Q: What are the target and the starting binder?

A: The target is a YCII-related domain-containing protein, possibly a single domain of it: MKKTFFMKLIPPRSTFAHDMTDAEKAIMQEHIFYWKVLIQKGICITFGPVLDPAGVYGVAIVRIDDESQLAAIEANDPSVKHGVNKFESFPMIATFE

The binder is a 125-residue nanobody, starting from this sequence: EVQLVESGGGLVEAGGSLRLSCVASGLTDSIVMMAWFRQVPGQEREFVSHIIVIGDRTYYADSVKGRFTISRDNAKNAMYLQMNELKPDDTAVYYCAAYVYDEGQVFGGGFLVFWGQGTQVTVSS

Numbering is sequential along each chain, with no antibody scheme. All structures and binding effects here are inferred by computation, not observed.

Q: Which site is involved?

A: On the target, it takes in helix residues F16, A17, H18, K25, M28, Q29, I32 and K36, strand residues F47, G48, P49, Y57 and G58, and loop residues M20, L51, P53, A54 and V56. The starting nanobody has no reliably predicted placement. Each candidate is made from, and compared with, the parent sequence, meaning the best design so far.

Q: What does V32I in the binder's CDR1 do?

A: It ranks lower. Isoleucine adds one carbon to a branched, nonpolar side chain, but neither version docks convincingly, so contacts cannot explain the drop.

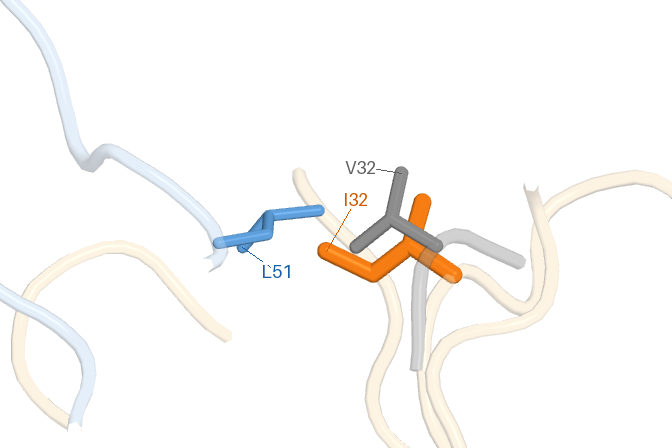
V32I near target L51, with the old side chain in gray, the new one in orange and target residues in blue. These views use one predicted model apiece and draw its polar contacts as dashes; the text goes by what most predictions agree on, which may be fewer bonds.

Q: And G104W+F111V in CDR3?

A: The predicted effect is negative. One edit adds an aromatic side chain and the other removes one. The binding position stays uncertain, and their effects cannot be separated.

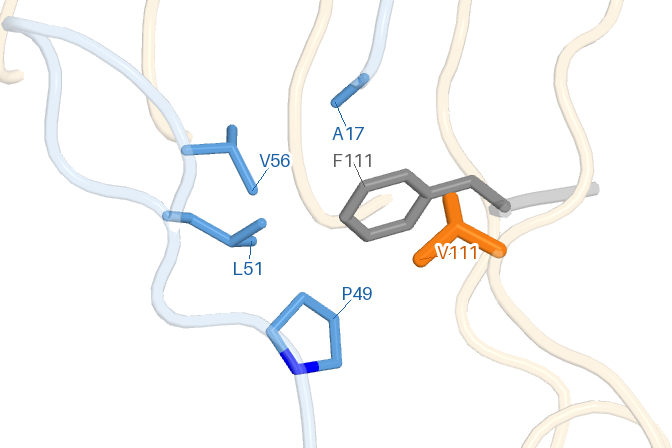
F111V with target A17, P49, L51 and V56.

Q: How about Y101H+F107D, also in CDR3?

A: This candidate ranks about level with the parent sequence, which stays. Both positions become smaller and more polar, and neither new residue keeps a consistent contact with the target.

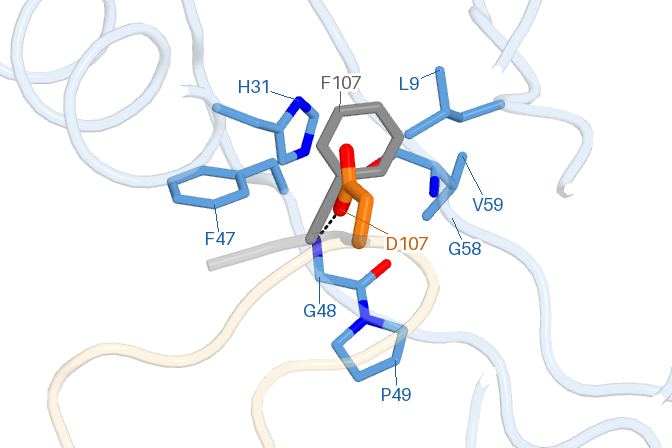
F107D with target residues including H31, F47, P49 and V59.

Q: What if F107D comes with a CDR2 edit, as Y59W+F107D?

A: That ranks higher and becomes the parent sequence. A credible pose now appears, with binder W59 against target P53 and A54, while binder D107 only grazes target K25. Tryptophan's broad ring plausibly suits those small nonpolar loop residues, though neither edit is tried alone.

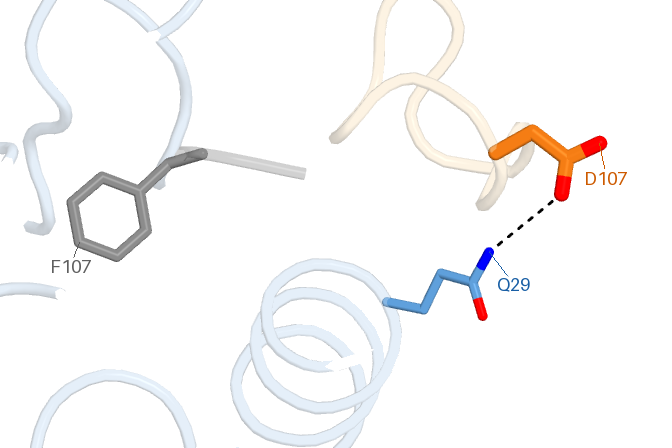
F107D near target Q29, with the old binder superimposed on the new pose.

Q: What happens with G110S+F111M in CDR3?

A: It is computed to be strongly unfavorable. In the parent sequence, G110 brushes target I32, and F111 rests on target A17, P49, L51 and V56. After the edits there is no dependable pose. Flexible methionine may fill that nonpolar patch less well than a flat ring, but the serine could also be responsible.

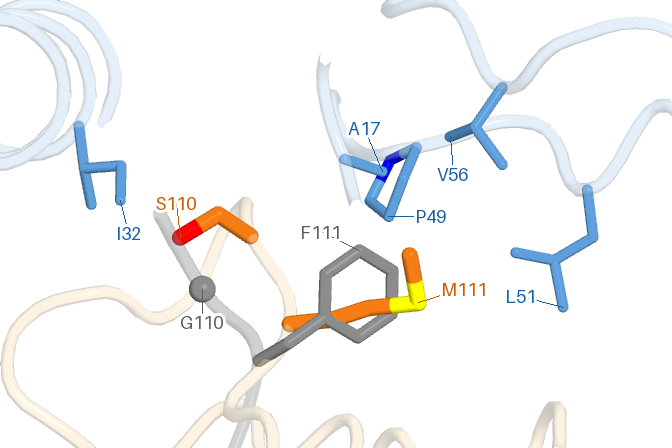
G110S+F111M with target A17, I32, P49, L51 and V56.

Q: And I52V+D107E, in CDR2 and CDR3?

A: The candidate ranks far lower. Binder I52 lies against target L51 and P53, and binder D107 has only its marginal contact with target K25. With the first shortened and the second lengthened, the placement becomes uncertain. Lost nonpolar packing at 52 is one possible cause.

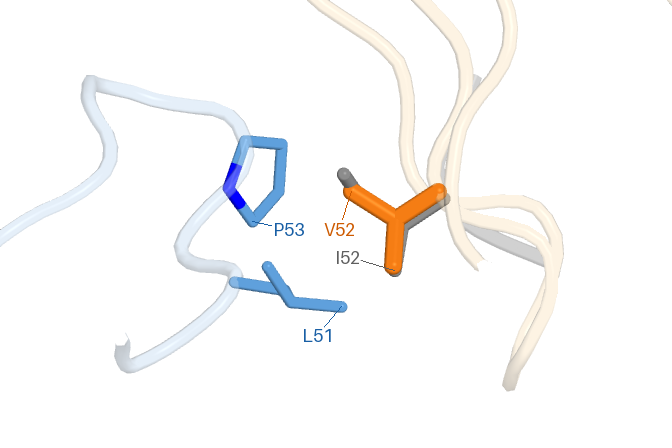
I52V with target L51 and P53.

Q: What about W59V+G109Y?

A: Its predicted effect is negative. Binder G109 only skims target M20, M28 and I32, whereas tyrosine reaches target F16, M20, M28, P49, V56, Y57 and G58. Meanwhile, valine at binder 59 keeps target P53 but loses A54. The smaller side chain there may cost more than the tyrosine gains, or the tyrosine may strain the loop. Extra contacts do not guarantee a better rank.

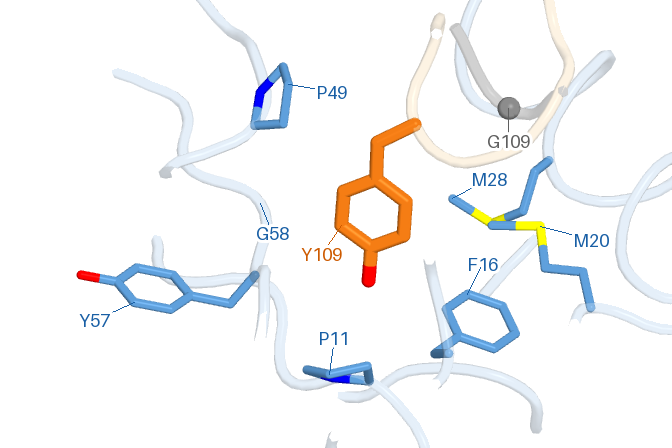
G109Y with target residues including F16, M20, M28, P49 and Y57.

Q: How does G104D+G110W in CDR3 fare?

A: It ranks far higher, and both edits carry forward. The two glycines make only glancing contacts, G104 with target K36 and G110 with target I32. Now binder D104 forms a salt bridge with K36, and binder W110 nestles against target F16, A17, M20, M28, P49, V56 and Y57, although binder V106 loses target Q29. Pairing opposite charges and covering a nonpolar patch with a large ring are both plausible gains, but their shares are unknown.

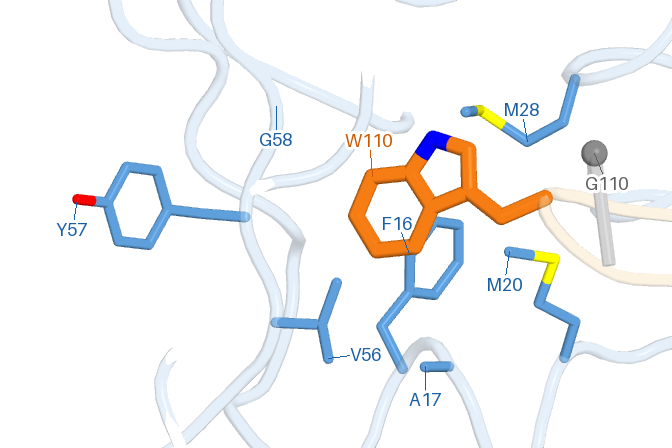
G110W with target residues including F16, M20, M28, V56 and Y57.

Q: What does Y99I+D107Y in CDR3 do?

A: The predicted effect is strongly negative. Binder Y99 both packs against and hydrogen-bonds to target H18, and isoleucine keeps only the packing. Position 107 goes from grazing target Q29 to no stable contact. Binder Q105 and W110 gain target I32, and binder V113 gains H18, but binder M33 leaves H18, and binder E103 and D104 both lose target K36. The missing polar contacts may outweigh the new packing.

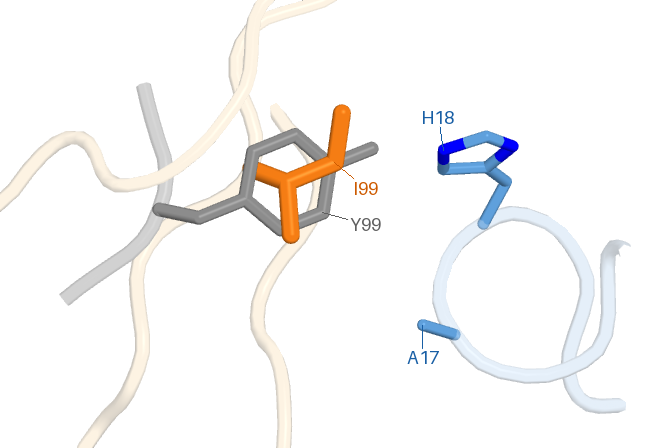
Y99I with target A17 and H18.

Q: And G109V alone?

A: It ranks lower. The binder's glycine sits lightly beside target M20, K25, M28 and I32. Valine packs against K25 alone, while binder E103 loses its contact with target K36 and binder D104 loses the salt bridge. A side chain here may shift the loop, which would also fit the earlier result with tyrosine.

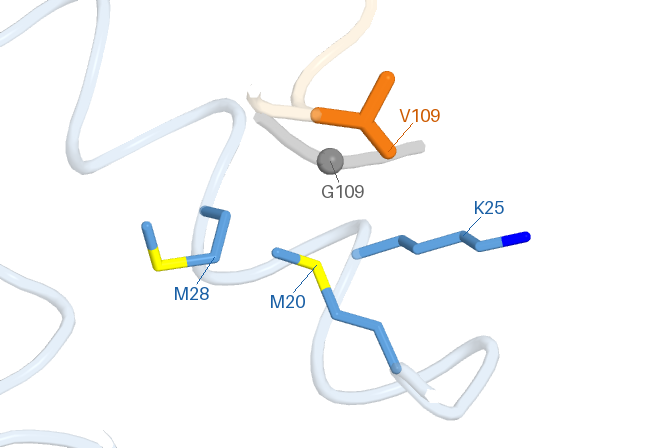
G109V with target M20, K25 and M28.

Q: What about Y99W?

A: This edit is computed to be favorable and joins the parent sequence. Tryptophan still packs against target H18, but the hydrogen bond moves from H18 to the backbone of target A17. Binder V106 regains target Q29, while binder M33 loses H18 and binder W110 loses A17. The position seems to suit a large ring that can also donate a hydrogen bond, which isoleucine cannot offer.

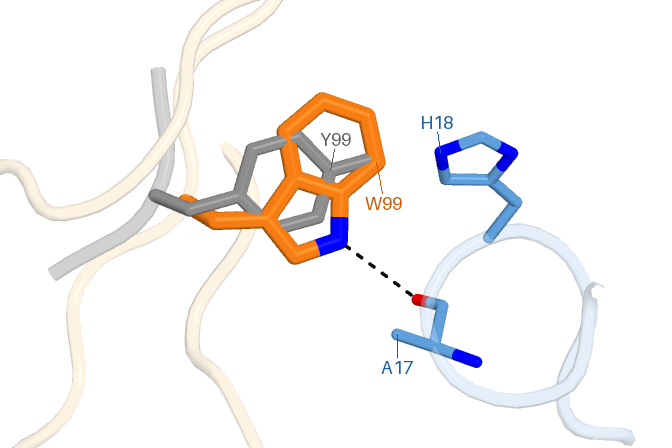
Y99W with target A17 and H18.

Q: How does I52L in CDR2 compare?

A: It ranks far lower. Binder I52 fits against target L51 and P53, but with leucine no reliable pose is found. The two are equal in size and differ in where they branch, so shape probably matters here. The earlier candidate with valine is consistent with that.

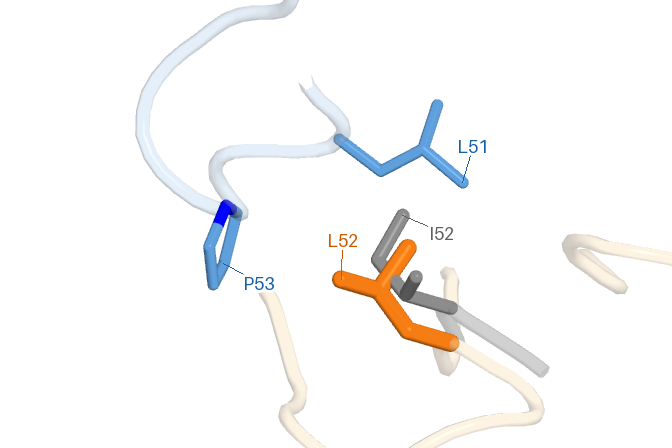
I52L with target L51 and P53.

Q: And H50F+V106L, in CDR2 and CDR3?

A: The pair is computed to be very unfavorable. Binder H50 packs against target H18 and hydrogen-bonds to both H18 and the backbone of target P53. Binder V106 rests on target Q29 and I32. The edited binder has no clear placement. Phenylalanine cannot make those hydrogen bonds, a likely cost, though the larger leucine may contribute.

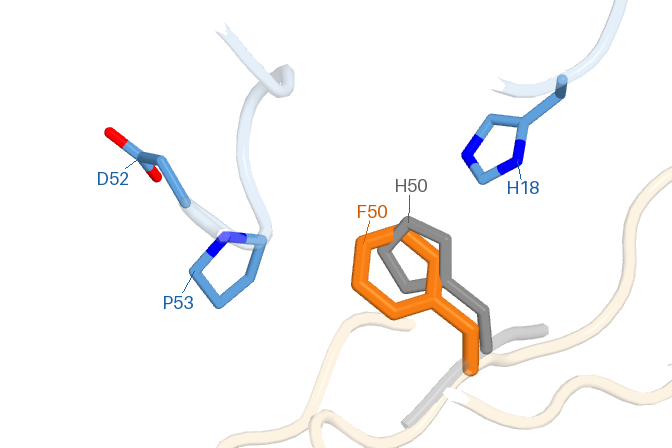
H50F with target H18, D52 and P53.

Q: What happens with Y101H+G108S in CDR3?

A: It ranks far lower. Binder Y101 lies on target P49, whereas histidine holds no lasting contact. Position 108 trades a faint contact with target K25 for one with Q29. Binder W110 gains target G58, but binder V106 loses target Q29 and I32, and the salt bridge to target K36 disappears, suggesting a wider loop shift.

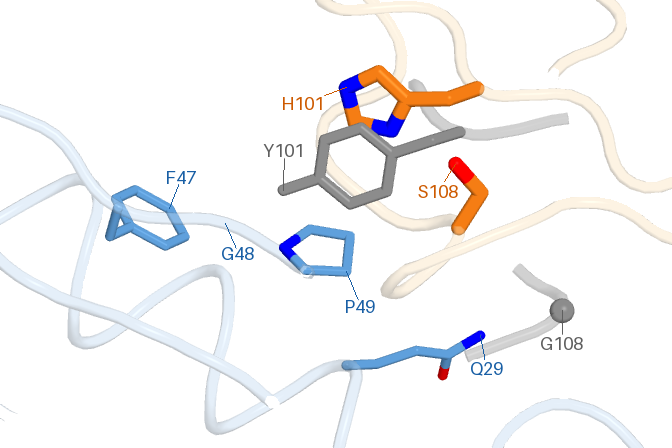
Y101H+G108S with target Q29, F47, G48 and P49.

Q: And W59Y+Y101H?

A: The predicted effect is strongly negative. Tyrosine at binder 59 keeps target P53 and A54, but binder H101 again loses target P49. Binder W110 picks up target G58, while binder V106 leaves target Q29 and the salt bridge breaks. The contacts cast more suspicion on position 101.

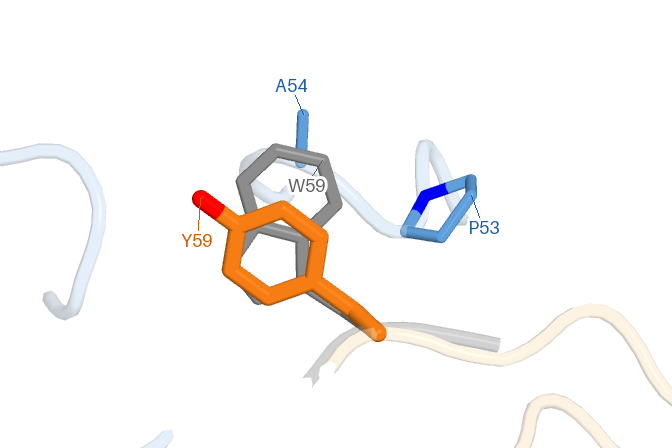
W59Y with target P53 and A54.

Q: What does Y101H do by itself?

A: It ranks far lower. The contact with target P49 and the salt bridge from binder D104 to target K36 both vanish. This edit is therefore enough for a large drop, leaving the effects of G108S and W59Y unresolved. Tyrosine against proline may steady CDR3. The earlier neutral candidate with Y101H came from a parent sequence with no settled pose to lose.

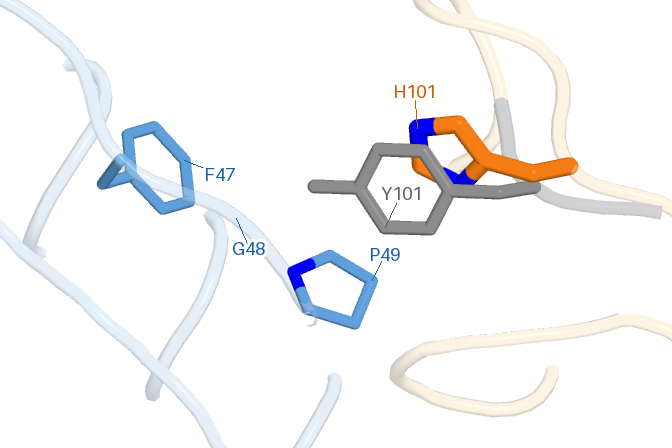
Y101H with target F47, G48 and P49.

Q: What about D104E+F111G in CDR3?

A: It is computed to be strongly unfavorable. In the parent sequence, D104 pairs with target K36, and F111 covers target A17, P49 and V56. The candidate no longer docks convincingly. Glutamate keeps the charge with a longer reach, while glycine removes the whole ring. The latter seems the likelier cause, but neither is isolated.

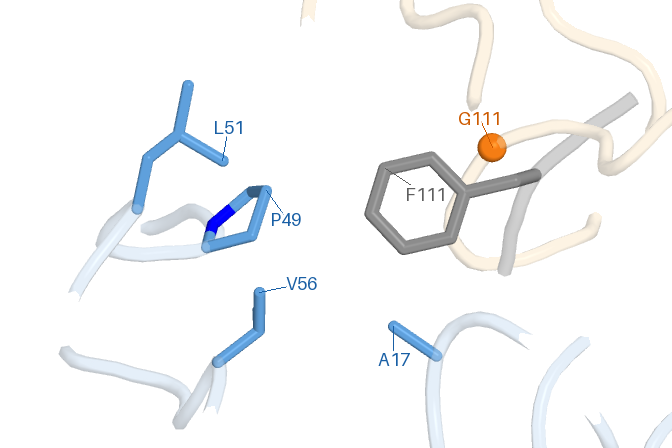
F111G with target A17, P49, L51 and V56.

Q: Which design is best overall?

A: The one carrying Y59W+Y99W+G104D+F107D+G110W, which ranks far higher than the start and has a confidently predicted interface: EVQLVESGGGLVEAGGSLRLSCVASGLTDSIVMMAWFRQVPGQEREFVSHIIVIGDRTWYADSVKGRFTISRDNAKNAMYLQMNELKPDDTAVYYCAAWVYDEDQVDGGWFLVFWGQGTQVTVSS

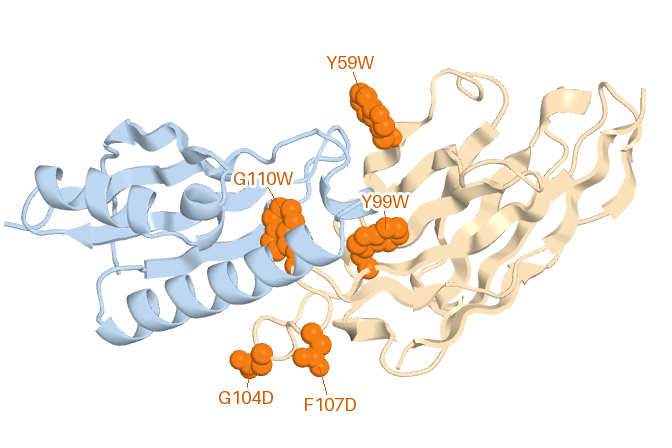
The final complex, with the target in pale blue, the binder in pale orange and side chains that differ from the start as orange spheres.

Q: What does this target want from a binder?

A: The predictions favor aromatic CDR3 side chains on its nonpolar surface: binder W110 against target F16, M20, M28, P49, V56 and Y57, binder F111 against target A17, P49 and V56, and binder Y101 on target P49. The target's loop at L51, P53 and A54 is covered by binder V32, I52, R57 and W59, with isoleucine's shape apparently important at 52.

Around target A17 and H18, they favor rings that can hydrogen-bond, binder H50 and W99, with the binder's framework F37 and F47 also packing on H18. Acidic binder D104 complements target K36, and binder V106 meets target Q29 and I32.

In the binder, the predictions argue against leucine at 52, histidine at 101 and valine for the glycine at 109. On weaker evidence from paired edits, they also discourage removing the ring at 59 or 111, or the hydrogen bonding at 50 or 99. New packing does not appear to compensate when the salt bridge to target K36 is lost.